Designing a nanobody against a NigD-like protein

The target is a NigD-like protein from Alistipes senegalensis: MKKIGLFLIAAMTVFAFTSCNDSDNDYYTGSTLITVVPVENSNYYFRQDNGKTVYPSINLVSGYEIPKEEQRAIIYYSLLDSQQEGYDHNIKLFGIENILTKNVVLVDSQNELDEIGDDPIDVNRVWVGDGYINIIFEFPFNPTSKPHYINVIQNNIDKSTPNQKDYITLELRHNAYGDTKGYSYQGIAAFNINDIINSSYKGIYLRVKNTSGNIIFQKIELEEGYK

The starting nanobody, numbered sequentially along its chain, is: QVQLQESGGGLVQPGGSLRLSCAASGRTVDVKSVSWFRQAPGKEREFVATANNEYGTTFYADSVQGRFTVSRDNAKNTVYLQMNSLKPEDTAVYYCAILPSEDDIDGKQYWGQGTQVTVSS

A model of the two together, with the target as the first chain:
Amino acid sequence: MKKIGLFLIAAMTVFAFTSCNDSDNDYYTGSTLITVVPVENSNYYFRQDNGKTVYPSINLVSGYEIPKEEQRAIIYYSLLDSQQEGYDHNIKLFGIENILTKNVVLVDSQNELDEIGDDPIDVNRVWVGDGYINIIFEFPFNPTSKPHYINVIQNNIDKSTPNQKDYITLELRHNAYGDTKGYSYQGIAAFNINDIINSSYKGIYLRVKNTSGNIIFQKIELEEGYK
Amino acid sequence: QVQLQESGGGLVQPGGSLRLSCAASGRTVDVKSVSWFRQAPGKEREFVATANNEYGTTFYADSVQGRFTVSRDNAKNTVYLQMNSLKPEDTAVYYCAILPSEDDIDGKQYWGQGTQVTVSS
């Protein structure tokens, strides 16, 4: 089966391919954060932060453990021209990467607060989407150490930082388990706020103890019409 | 109008390395993700890698995992594909595609013209 392996044949193939594909590209590819929504028959679809739904009618992912509950994940995909009835978009799915997805922890005891910790952590980006507060964060991490513990909490013990008018105060918390000298690690996590937020809130103040040693509050506005 | 130009292709021996670049010119767009595809003679175009600019994550096809690395130079608005431990089956025309920032997954992509990579002894 060896006919041709020379540079000239590769160039001719490139030329022929370019000649055969004369249309603008109507085949899109990318990656985005979404919610994996499990459905019956060991199936799932995706929900975007804008509320639109996405179905992977061509699914190249093997071995993905379908979550029992909604799960935040980054998908890698190409858009398909064909439509899937009942969904806004139809895709070819190359990959799914779950991100840390947790509930907000209501902290009512000092023992809980001690386990959760208050080690420094930096926030690169925070936003609300699809009922989650989503956080891109950084901290020093030694890969041979115990995994660090990351939470968003509602702190019911320390009442010195009460909710501000129309804004709920939450805290990003980090327990490094003593691992303070590693290389910078960037992670992403999502924390379900549906049970915390109601229509009376305009937004969130997120307390962060950063790696410069400062306590700061990041303000996140909720879009009008959020729950 | 955005134009993409791949560069850095060439002829290399098995086990060698190349670094491809994808540079945008023309009007400025906010980039959501950059993807690399390749097409070998007689084969369909296949996915190679994506770098997500919003989350700082990358994803690789199984065939290139551990050998290829996507990186970015924000100052130059340029994305790179570092290809190590190259094999004859990596021979292909390599394309980059840029998906601009959008609320939705169906934003218009921009594609480059391709750069030839040939791995031959």

All structures and binding effects here come from computation, and none was measured.

1. Problem: With the starting nanobody as the baseline, what does S33T+N52D, in CDR1 and CDR2, do? Solution: The design scores far below the baseline and has no reliable pose. Binder S33 only grazes target T29, G30 and S31, while binder N52 hydrogen-bonds to both the side chain and backbone of target S31. Aspartate gives up the amide's hydrogen donor and adds a charge, and threonine adds a methyl group. Either could be responsible.

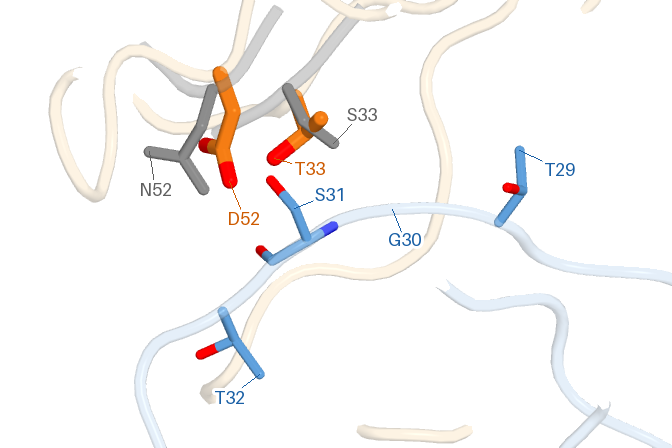
S33T+N52D laid onto the earlier pose near target T29 to T32, with old side chains gray, new ones orange and target residues blue. Dashes in these pictures mark polar contacts in a single prediction; the text counts only contacts that most of the models share.

2. Problem: How does L99F, in CDR3, compare? Solution: It scores level with the baseline, which stays. The leucine skims target T29, G30 and Y77, whereas the phenylalanine rests on G30. The pose shifts, and binder I105 gains a backbone hydrogen bond to target Q48. A glycine leaves room for a ring, but these new contacts bring no net predicted gain.

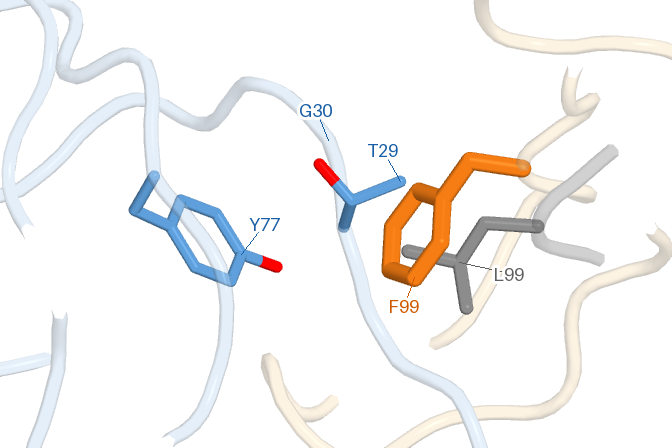
L99F beside target T29, G30 and Y77.

3. Problem: What happens when G107E puts a charge into CDR3? Solution: Predicted stability is essentially unchanged, and the edit is not kept. Glycine and glutamate alike only brush target Y28, so the acid appears to find no partner. The pose moves, again adding a hydrogen bond from the backbone of binder I105 to target Q48.

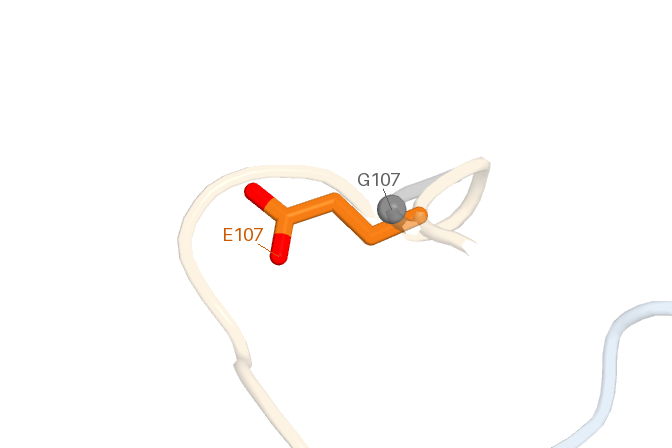
G107E, with no target residue close enough to be drawn.

4. Problem: What follows from Y55D, in CDR2? Solution: The edit is predicted to destabilize the complex severely, leaving no dependable pose. Binder Y55 lies against target T32, L33, I74, W127 and I188. It also hydrogen-bonds to the backbone of L33 and, through its own backbone, to Q186. A short, charged aspartate probably cannot fill this largely hydrophobic site.

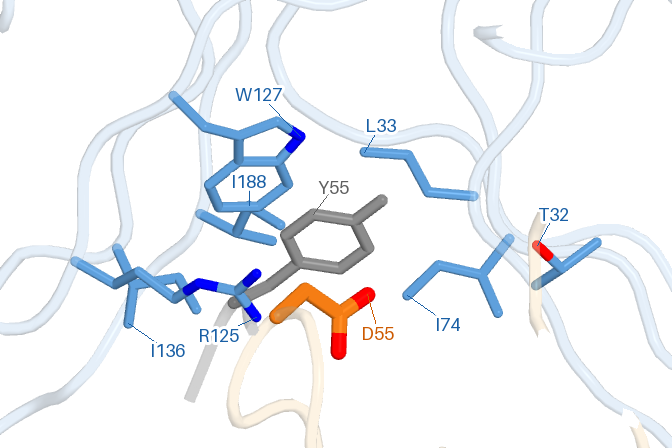
Y55D among target T32, L33, I74, W127 and I188.

5. Problem: How does D104H, in CDR3, fare? Solution: It scores about the same as the baseline and is set aside. The aspartate forms a salt bridge with target K52 and a hydrogen bond with H89, while the histidine merely grazes Y28. The pose shifts, and binder I105 loses its backbone hydrogen bond to target Y77. These polar links seem dispensable, perhaps because water competes for the same groups.

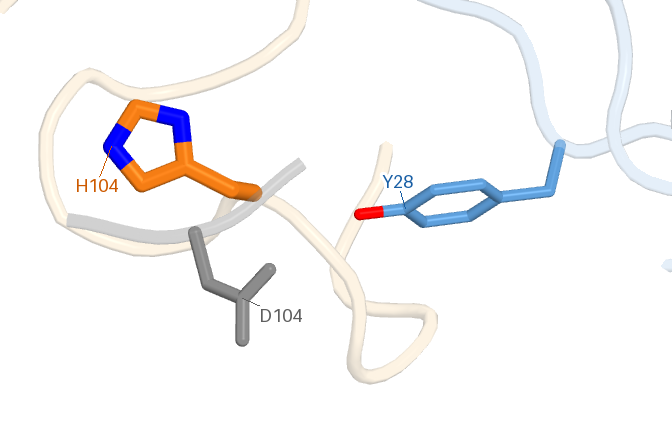
D104H near target Y28, with the old binder laid onto the new pose.

6. Problem: What is the effect of K32T+S33Y, both in CDR1? Solution: The pair falls far below the baseline, and no pose can be assigned with confidence. Binder K32 hydrogen-bonds to target T32, which a short threonine may not reach. Tyrosine at binder position 33 may also crowd the target strand from T29 to S31. The two effects cannot be separated.

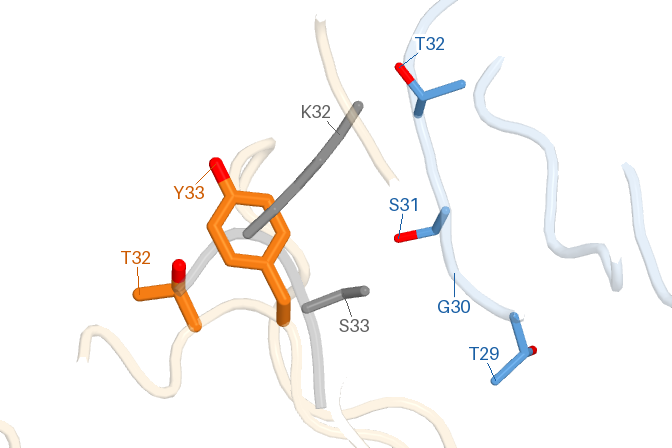
K32T+S33Y laid onto the earlier pose near target T29 to T32.

7. Problem: What comes of F59L, in CDR2? Solution: A large destabilization is predicted. The phenylalanine covers target Y76, F94, G95 and E97, but leucine reaches only Y76 and F94. The pose shifts, and binder Y55 loses its backbone hydrogen bond to target Q186. Hydrophobicity alone seems insufficient here, as a flat ring spans more of this sheet surface than a branched chain.

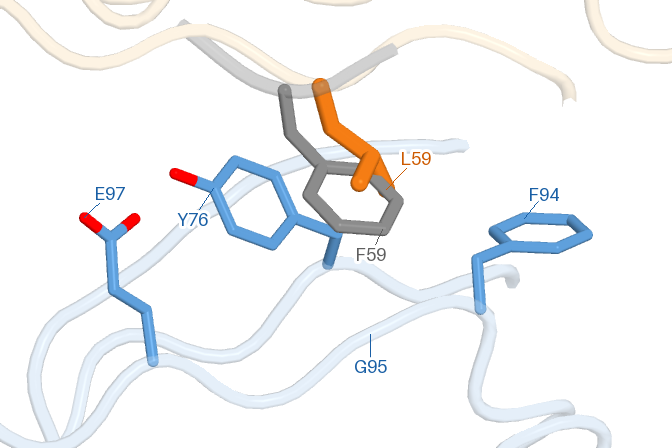
F59L against target Y76, F94, G95 and E97.

8. Problem: Where does T57V+D104W, in CDR2 and CDR3, land? Solution: It scores above the baseline and replaces it. Valine keeps the threonine's packing on target I74 but drops its hydrogen bond to Y76. Tryptophan trades the aspartate's links to target K52 and H89 for packing on Y77. In the shifted pose, binder I105 loses its contacts with target Q48, V54 and Y77. Greater hydrophobic burial may explain the gain, though neither edit can be credited alone.

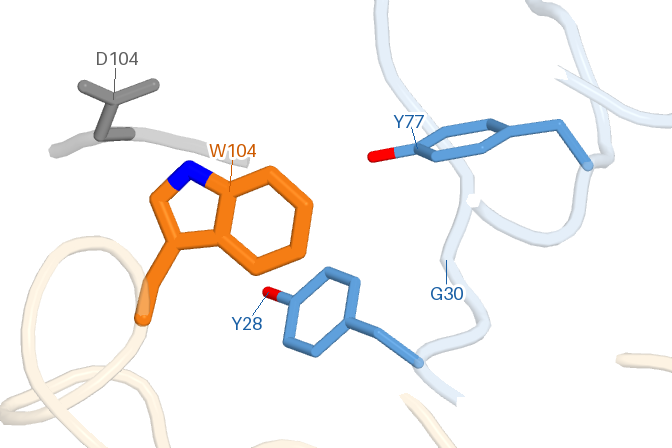
D104W near target Y28, G30 and Y77, with the old binder laid onto the new pose.

9. Problem: What does F59Y+K108R, in CDR2 and CDR3, do to this baseline? Solution: The design scores below it and is dropped. Tyrosine keeps the phenylalanine's contacts with target Y76 and G95 but loses E97. Arginine just brushes target Y28, where lysine has no steady contact, and binder Q109 gains packing on target Y27. The added hydroxyl may seat the ring less well, but the arginine could share the blame.

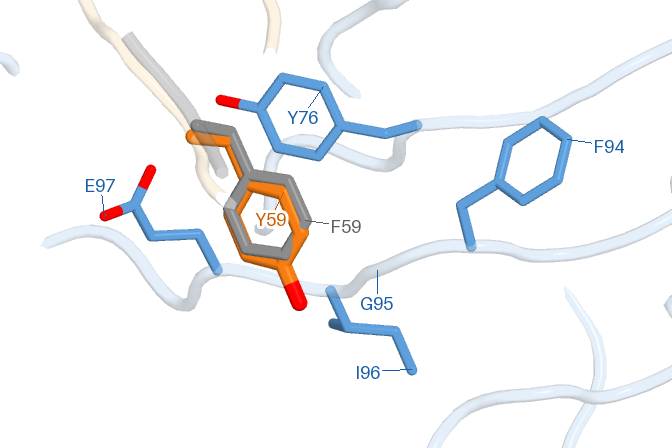
F59Y beside target Y76, F94, G95 and E97.

10. Problem: How does Q109L, late in CDR3, perform? Solution: It is predicted to destabilize the complex greatly. The glutamine packs on target Y28 and T29 and hydrogen-bonds to the T29 backbone. Leucine keeps that packing and adds Y27, but its side chain cannot make the bond. Binder L99 gains contact with target G30, while binder W111 loses T29. An unpartnered backbone group probably costs more than the extra packing returns.

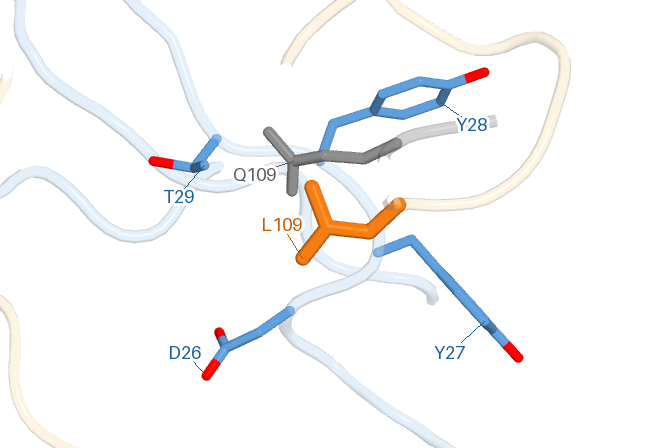
Q109L near target Y27, Y28 and T29, with the old binder laid onto the new pose.

11. Problem: What does I105M, in CDR3, change? Solution: This edit is predicted to stabilize the complex, and the design becomes the baseline. Since design 8, the isoleucine has had no steady contact with the target. Methionine packs on target H89, plausibly because its longer, flexible chain reaches a surface that the branched residue misses.

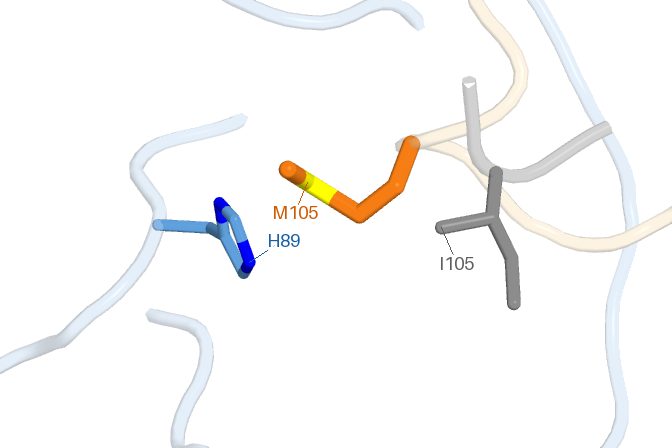
I105M beside target H89.

12. Problem: How does G107Y, in CDR3, compare? Solution: Its score is far below the baseline's. Tyrosine packs on target Y28, which glycine only grazes, and the pose shifts. The added contact does not explain the loss. Since glutamate is tolerated here in design 3, the ring's bulk is a likelier cause than a strict need for glycine.

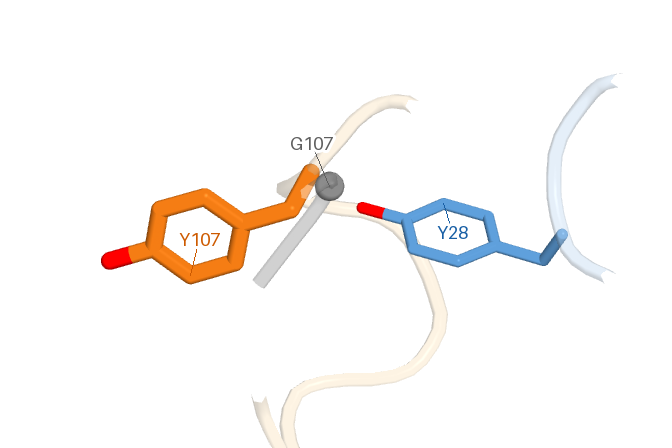
G107Y beside target Y28.

13. Problem: What results from S33F+L99F, in CDR1 and CDR3? Solution: The prediction is a heavy destabilization, with no trustworthy pose. In the baseline, binder S33 lightly touches target S31, and binder L99 skims target T29 and G30. L99F alone is neutral in design 2, though on an earlier baseline, so suspicion falls on S33F or on two rings crowding the same strand.

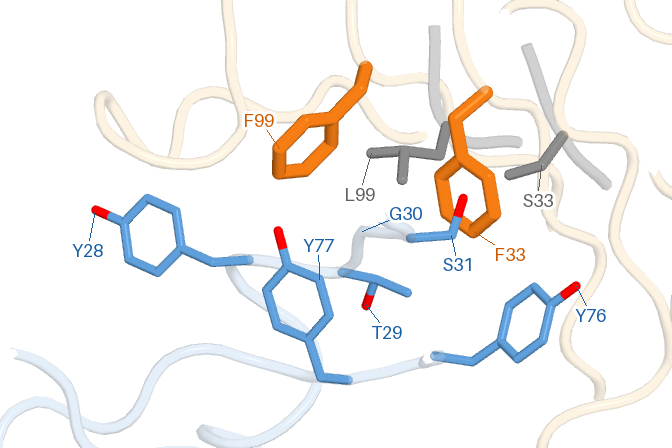
S33F+L99F near target Y28 to S31, Y76 and Y77.

14. Problem: What about F59L+G107R, in CDR2 and CDR3? Solution: The design scores far below the baseline, and its placement is uncertain. It removes the ring lying on target Y76, G95 and E97 and puts a long cation where glycine brushes target Y28. F59L alone is very costly in design 7 and could account for this, so the arginine's role is unknown.

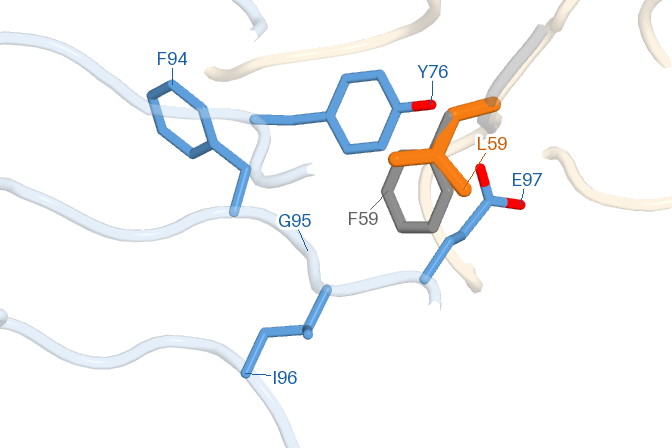
F59L laid onto the earlier pose near target Y76, F94, G95 and E97.

15. Problem: How does G56N+W104D+D106T, across CDR2 and CDR3, fare? Solution: It scores above the baseline, and all three edits carry forward. Asparagine packs on target Q186, which glycine hardly reaches. The restored aspartate exchanges tryptophan's packing on target Q48, V54, Y77 and L79 for a backbone hydrogen bond to Q48. Threonine grazes target Y28 and H89, where its predecessor has no stable contact. As the pose shifts, binder E102 forms a salt bridge with target R125, and binder D103 hydrogen-bonds to target Y28 and the S31 backbone. Binder Y55 loses its bond to target L33. The gain may come from CDR3 settling differently, and no single edit can claim it.

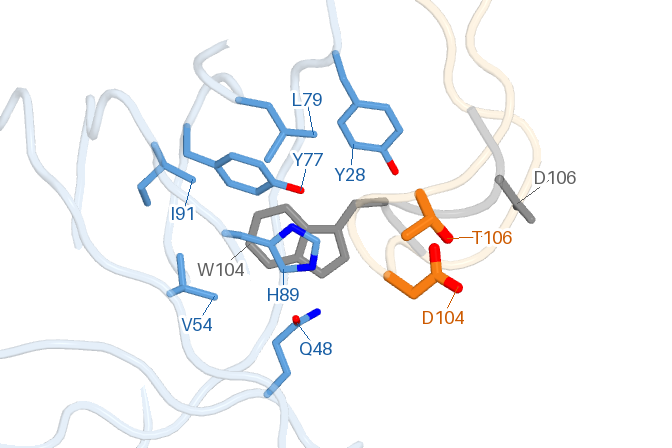
W104D+D106T near target Y28, Q48, V54, Y77, L79 and H89.

16. Problem: What does S35A+Y55S+L99M, with one edit in each CDR, do? Solution: It is predicted to destabilize the complex sharply, and no convincing pose emerges. In the baseline, binder S35 skims target T29 and binder L99 rests on target Y28. Binder Y55 fills the site formed by target T32, L33, I74, W127 and I188. Losing that ring is the likeliest cause, as in design 4, although the other edits may contribute.

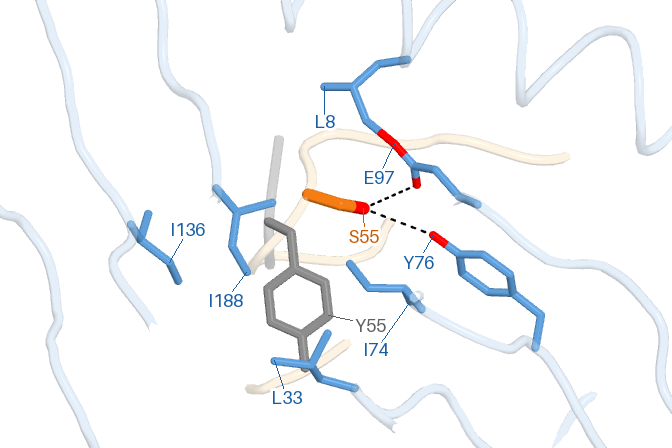
Y55S near target L33, I74, I136 and I188.

17. Problem: What is the outcome of L99W, in CDR3? Solution: The design scores below the baseline and is not kept. Leucine packs on target Y28, whereas tryptophan lies on T29 and G30 and hydrogen-bonds to the T29 backbone. The pose shifts and binder Y55 regains its bond to target L33. However, the E102 salt bridge and the D103 hydrogen bonds acquired in design 15 are lost. The large ring seems to win local contacts at its neighbors' expense.

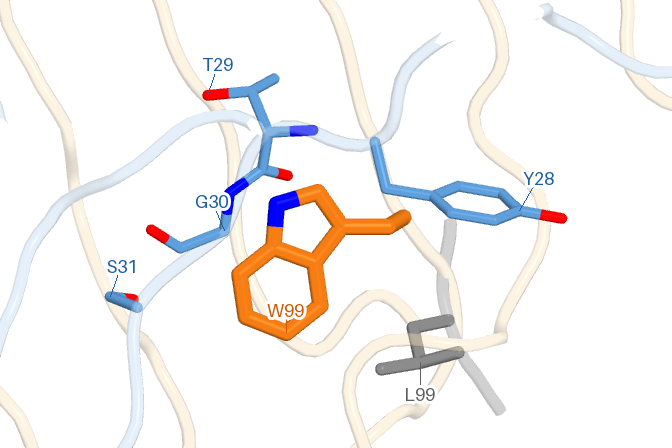
L99W beside target Y28, T29, G30 and S31.

The best is design 15, which carries G56N+T57V+I105M+D106T relative to the start. It scores far above the starting nanobody and has a confidently predicted interface. Its sequence is: QVQLQESGGGLVQPGGSLRLSCAASGRTVDVKSVSWFRQAPGKEREFVATANNEYNVTFYADSVQGRFTVSRDNAKNTVYLQMNSLKPEDTAVYYCAILPSEDDMTGKQYWGQGTQVTVSS

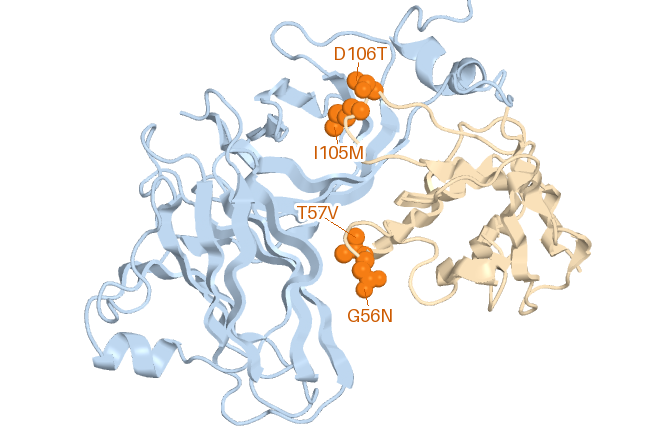
The final complex, with the target pale blue, the binder pale orange and side chains that differ from the start as orange spheres.

What does this target want from a binder? In CDR2, the predictions favor two aromatic anchors: Y55 in the hydrophobic site around target L33, I74, W127 and I188, and F59 across target Y76, F94, G95 and E97. Between them, the best design has binder N56 on target Q186 and binder V57 on target I74, though neither edit is tested alone.

In CDR3, they favor a flexible hydrophobic M105, which ends up against target Q48, V54, Y77, L79 and H89, and a polar Q109 that bonds to the target T29 backbone. Binder N52 and D103 supply further hydrogen bonds around target S31, and binder E54 and E102 pair with target R125. Position 104 accepts varied side chains. The framework contributes too, with binder F37 and F47 on target F94, E44 paired with target K92, and W111 on target N25, Y27 and T29.

The predictions argue against small polar residues at binder position 55, leucine at 59 or 109, tyrosine at 107 and tryptophan at 99. A small serine looks safest at binder position 33, although every replacement there comes with another edit. Added contacts are not enough when they cost a backbone hydrogen bond or unsettle the neighboring residues.